# Designing a minibinder for a Pseudomonas aldehyde-activating protein

The target is an aldehyde-activating protein from Pseudomonas, or possibly one domain of it: MSDFVTQKSVKARKQHDCSECKGFIPTGERYMLISGASEGQGFSFKRCGACHHAFVWLDMTLRLGPYGMPPDEGIEFGALRAELAEYACESRFTDPEPLKHLHGMAERYTAAQNTKEAQ

The starting binder: DIIEEAREILRNFQLFLKAQETFNPDRGDKREQYEEYKELARRMFDRLRRRARNPEEIARLDRLEREFLGALEKNERNGFAAVEREFEELVRQ

Every structure and binding outcome here comes from a model, and none is measured.

## 1. Does L15I make the binder bind the target better?

Yes, predicted binding rises sharply, and this mutant becomes the running best. On the binder's first helix, leucine 15 rests against target L99. Isoleucine keeps that contact and also reaches target H103, while binder A19 slips away from target L102. Both side chains are hydrophobic and equal in size, so shape may matter, though so small a change in contacts hardly explains so large a gain.

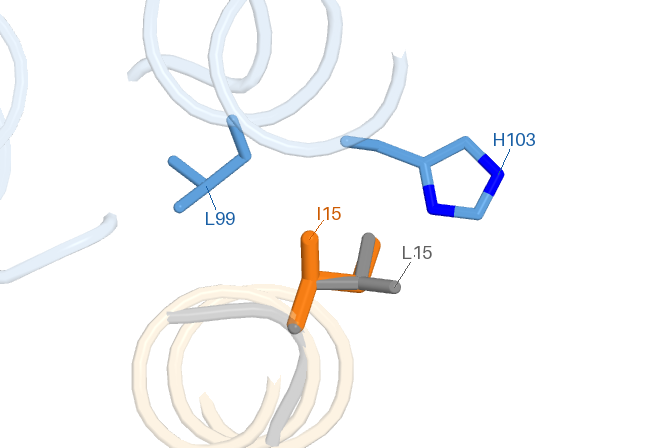
L15I beside target L99 and H103, with the old side chain in gray, the new one in orange and target residues in blue. Only one of the repeated predictions is pictured each time, with dashes for its possible hydrogen bonds; the text counts only contacts that most of the models share.

## 2. Does the F13I/F16N/L40F mutant hold on to the target more tightly?

Seemingly not; its predicted grip is far looser, and the model cannot place it reliably. In the running best, binder F13 and F16 both lie against target F93, and F16 also covers A85 and C89. L40, on the second helix, only grazes this patch. Losing both rings and introducing a polar asparagine probably suits the hydrophobic surface poorly, but no single substitution can be blamed.

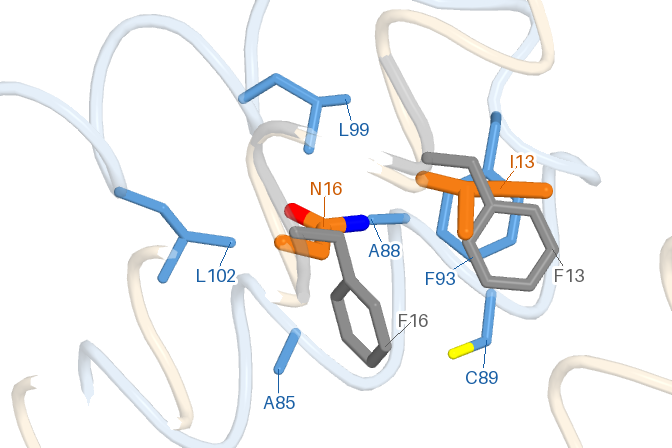
F16N and F13I, laid onto the earlier design's pose, with target A85, C89, F93 and nearby residues.

## 3. Can I order I15L/Q20E/R53S without worrying about losing binding?

Going by the prediction, yes: binding should hold steady, and the running best stays. Leucine 15 keeps target L99 but gives up H103. On the same helix, glutamate 20 turns a hydrogen bond with target R81 into a salt bridge. Loop position 53 has no lasting target contact either way. A gain and a loss may cancel, but the combined result cannot show that.

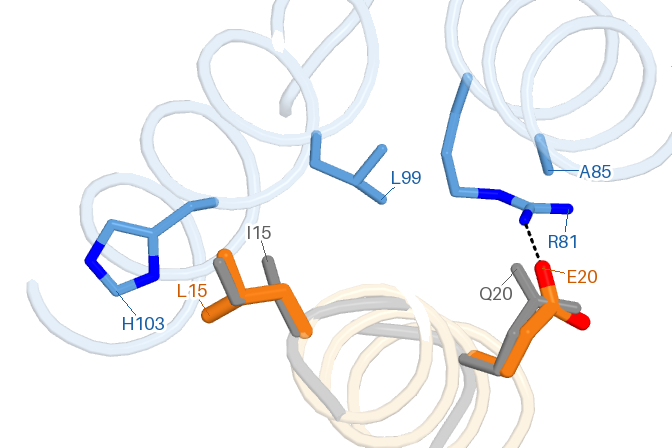
I15L and Q20E with target R81, A85, L99 and H103.

## 4. Is F23Y enhancing, neutral or detrimental for affinity?

Detrimental, in the model, so it is dropped. Binder F23, late in the first helix, sits against target R81, M105, A106 and Y109. Tyrosine keeps them all and adds hydrogen bonds to the backbone of target C21 and M105. Elsewhere, binder A19 regains target L102 and binder I9 loses target F93. Perhaps the new bonds do not repay the cost of taking a hydroxyl out of water.

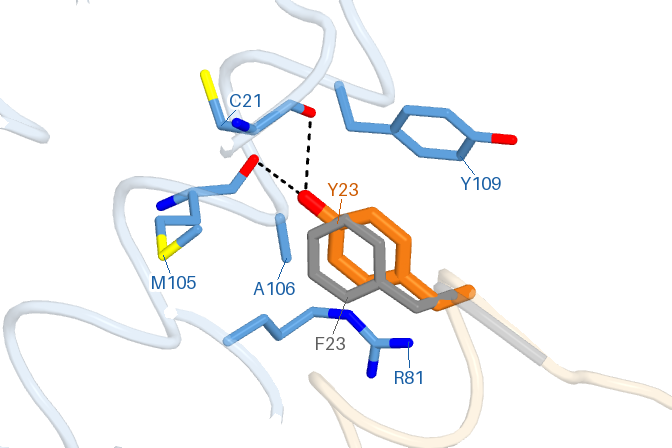
F23Y among target C21, R81, M105, A106 and Y109.

## 5. Weaker or stronger: the binder with I9R/F23L/M44F?

Weaker, by prediction, and none of these substitutions is kept. Binder I9, early in the first helix, touches target F93 and T94. Arginine there loses F93 and brings a positive charge close to target R92. Leucine 23 keeps the ring's partners with less bulk, while phenylalanine 44, on the second helix, loses methionine's faint contact with target R92 and F93. Charge repulsion and a looser fit at 23 are both plausible causes.

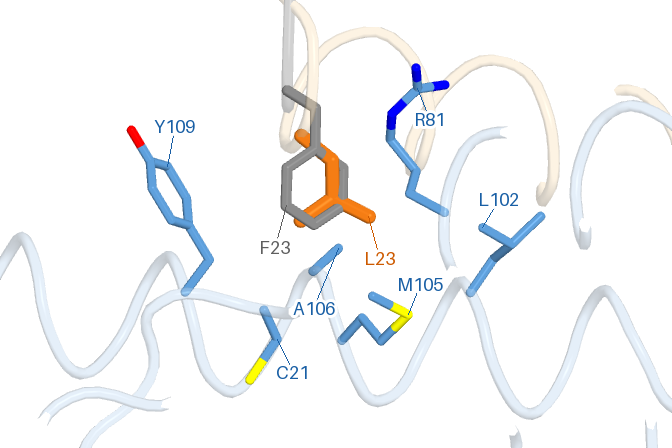
F23L with target R81, M105, A106, Y109 and nearby residues.

## 6. Does F13M improve binding?

No, the mutant is predicted to bind far worse and is set aside. Methionine still touches target F93, and the only contact lost is between binder N12 and target P96. That says little about the size of the drop. A likely inference is that position 13 needs a flat, rigid ring against F93, which a flexible chain cannot imitate.

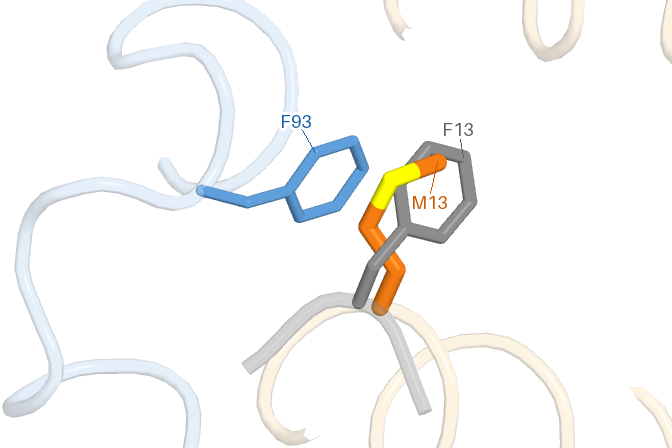
F13M next to target F93.

## 7. Does the A19V/N24D mutant grip the target more tightly?

Seemingly yes; predicted binding improves, and both substitutions enter the running best. Alanine 19, on the binder's first helix, scarcely reaches target L102 and A106, whereas valine settles against both. In the following loop, aspartate 24 loses asparagine's slight contact with target R81. Filling a small hydrophobic gap is the likelier explanation, although valine is not tested alone.

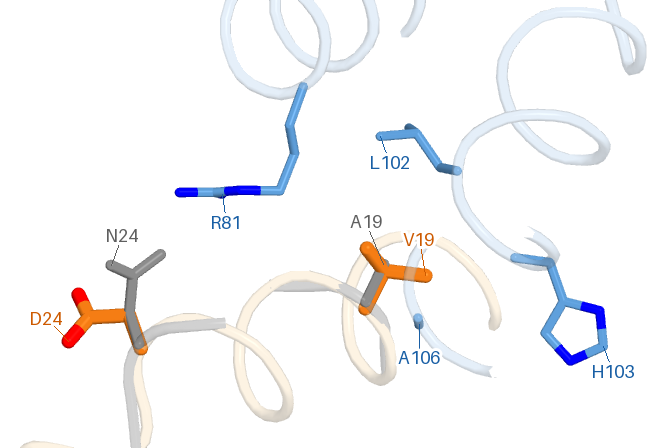
A19V and N24D with target R81, L102, H103 and A106.

## 8. Can I order F13A/I15E/F16Y and expect to keep binding?

No, computed binding falls steeply, with no trustworthy bound structure, so the running best stands. Alanine removes the binder's ring at 13 from target F93. Glutamate puts a charge where I15 meets target L99 and H103, and tyrosine adds a hydroxyl to the ring covering target A85, C89 and F93. Any of these could disturb hydrophobic packing.

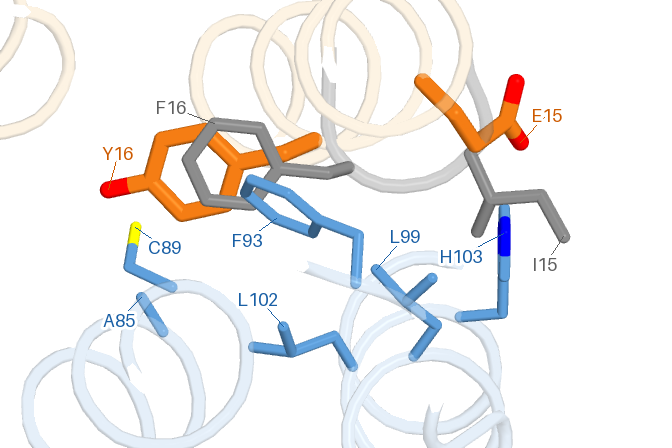
F16Y and I15E with target A85, C89, F93, L99, L102 and H103.

## 9. How would you classify the effect of F16Y alone on affinity?

Neutral, according to the model, so F16 stays. Tyrosine lies against the same target residues, A85, C89 and F93, and the site apparently tolerates its hydroxyl. This suggests that the previous mutant's loss comes mainly from F13A, I15E or both.

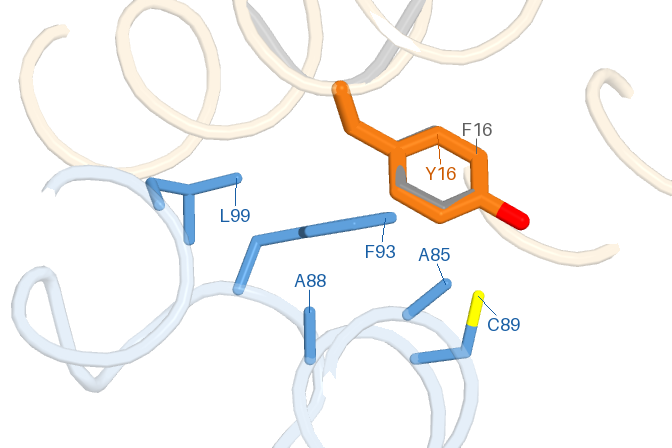
F16Y with target A85, A88, C89, F93 and L99.

## 10. Is the binder weaker or stronger with F13Y/R43E/M44I?

Stronger, as modelled, and all three substitutions are carried forward. Tyrosine 13 keeps an aromatic ring on target F93. On the second helix, arginine 43 has no steady partner, but glutamate leans on target R92 and forms a salt bridge with it. Isoleucine 44 sits against target R92 and F93, which methionine only brushes. Binder Q20 also gains a hydrogen bond to target R81, and binder L40 a contact with target C89. Complementary charge and closer packing probably help, though the credit cannot be divided.

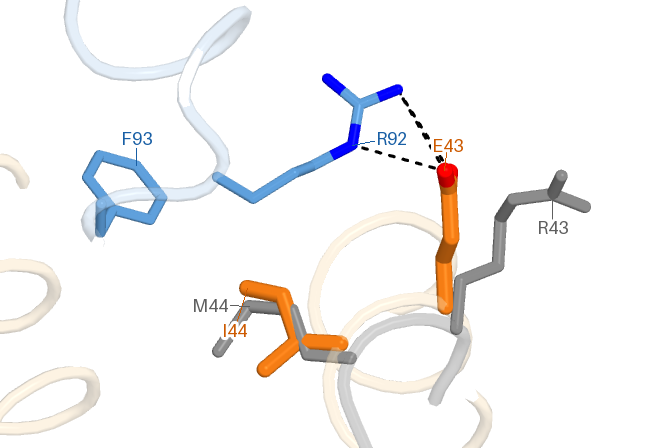
M44I and R43E beside target R92 and F93.

## 11. Does N12F/Y13I make the binder bind better?

No, predicted binding is far worse, the binder's placement becomes uncertain, and the mutant is discarded. In the running best, first-helix N12 hydrogen-bonds to the backbone of target F93 and nestles against F93, P96 and L99. Phenylalanine's side chain cannot make that bond and may be too bulky there. Isoleucine also removes the ring at 13, so either substitution could account for the loss.

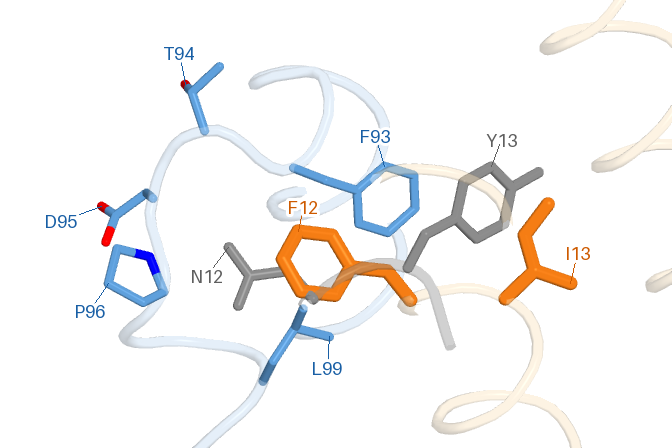
N12F and Y13I with target F93, T94, D95, P96 and L99.

## 12. Does the F23I mutant hold the target more tightly?

Seemingly not; its modelled grip loosens, so F23 stays. Isoleucine retains target R81 and A106 but no longer reaches M105 or Y109, and neighboring binder T22 loses Y109 too. A new salt bridge between binder D24 and target R81 does not make up the difference. The shorter, branched side chain appears unable to span this broad site.

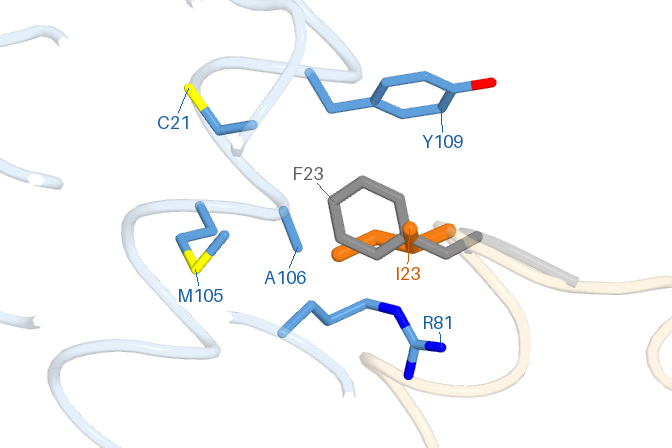
F23I among target C21, R81, M105, A106 and Y109.

## 13. Can I order Y13L/F23L without risking binding?

No, binding is expected to drop sharply, and the running best is unchanged. Leucine 13 still touches target F93, while leucine 23 keeps target R81, A106 and Y109 but loses M105. Binder T22 and L40 lose target Y109 and F93 respectively, although binder F16 and V19 pick up L99 and H103. The result fits the single substitutions at 13 and 23: hydrophobicity alone seems a poor replacement for a ring.

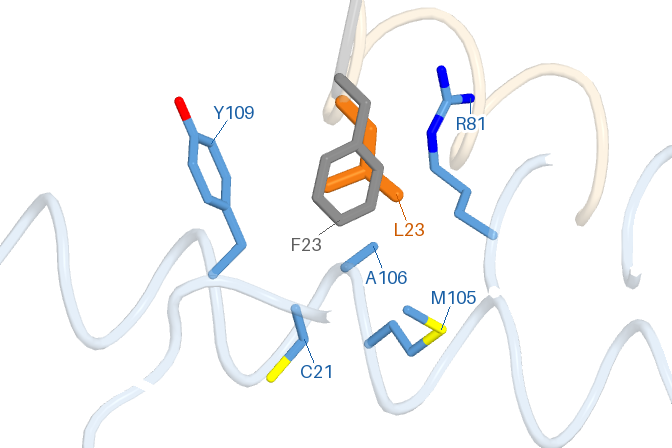
F23L with target C21, R81, M105, A106 and Y109.

## 14. Would you call I15L on its own enhancing, neutral or detrimental?

Neutral, by prediction, so I15 remains. Here leucine touches both target L99 and H103, just as isoleucine does. The large advantage of isoleucine in the starting binder therefore seems to depend on the surrounding sequence.

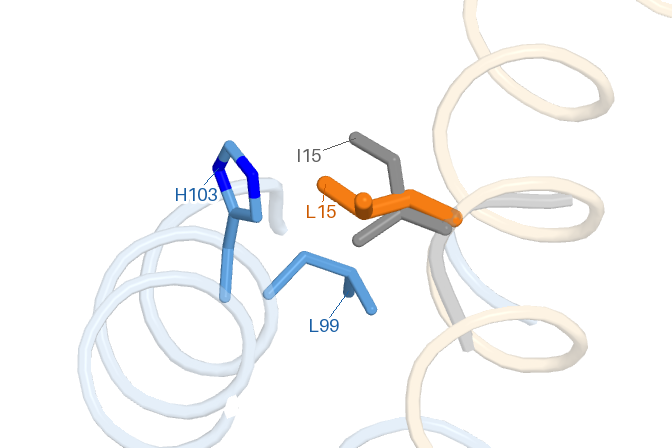
I15L beside target L99 and H103.

## 15. Weaker or stronger: the binder with N12K?

Weaker, in the model, and N12 is kept. Lysine still touches target F93 and P96, but loses L99 and the hydrogen bond to the F93 backbone. Asparagine's short amide probably has the right reach for that backbone, which the long, charged lysine does not match.

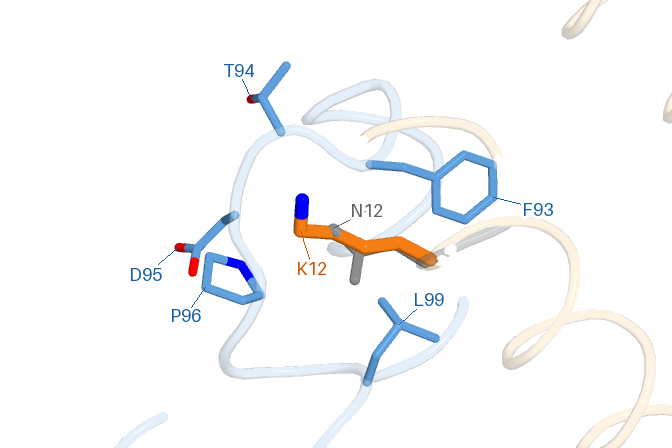
N12K with target F93, T94, D95, P96 and L99.

## 16. Does I15V make the binder bind the target better?

No, predicted binding stays about the same, and the running best stands. The smaller valine keeps target L99 but loses H103, and binder Q20 loses its hydrogen bond to target R81. Neither contact appears essential in this design.

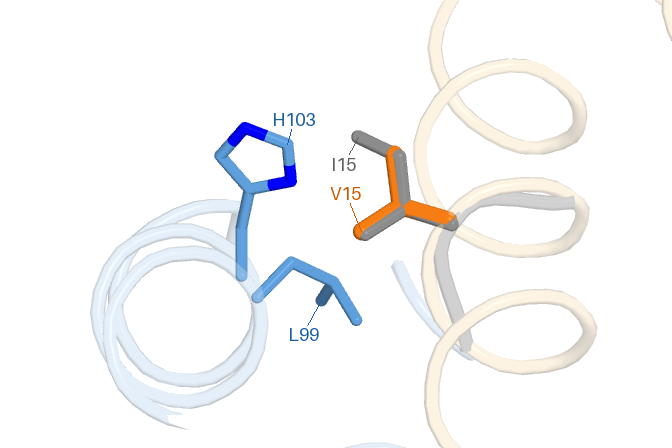
I15V beside target L99 and H103.

## What does this target want from a binder?

The best design overall is the mutant from trial 10, carrying F13Y/L15I/A19V/N24D/R43E/M44I. It is predicted to bind far better than the starting binder, with a confidently modelled interface.

Its sequence: DIIEEAREILRNYQIFLKVQETFDPDRGDKREQYEEYKELAREIFDRLRRRARNPEEIARLDRLEREFLGALEKNERNGFAAVEREFEELVRQ

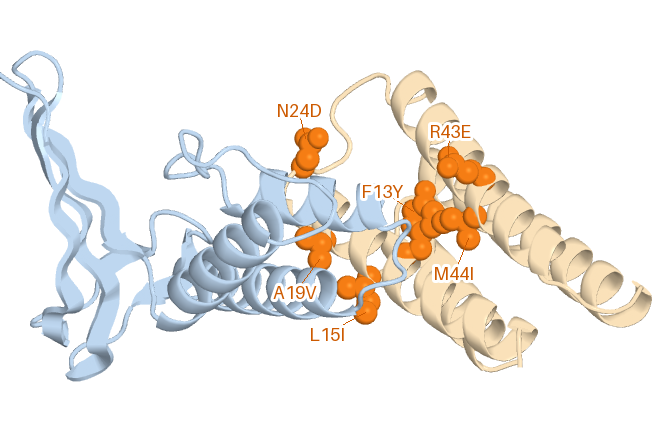
The whole final complex, with the target in pale blue, the binder in pale orange and the side chains that differ from the start as orange spheres.

The predictions favor a largely hydrophobic first helix lying across the target from F93 to Y109. Around target F93, they favor an aromatic ring at binder position 13, phenylalanine or tyrosine at 16, and asparagine at 12 to hydrogen-bond with the backbone. Position 15 accepts isoleucine, leucine or valine against target L99 in the improved binder. Valine at 19 appears to fill the space by target L102 and A106, and plain phenylalanine does best at 23, against target R81, M105, A106 and Y109.

On the second helix, the predictions favor glutamate at 43 and isoleucine at 44, facing target R92 and F93, though their support, like that for V19, comes from combined substitutions.

The model argues against non-aromatic side chains at 13 or 23, a hydroxyl on the ring at 23, and lysine at 12. With less certainty, it also disfavors a bulky ring at 12, asparagine at 16, a charge at 15, and added positive charge near target R92.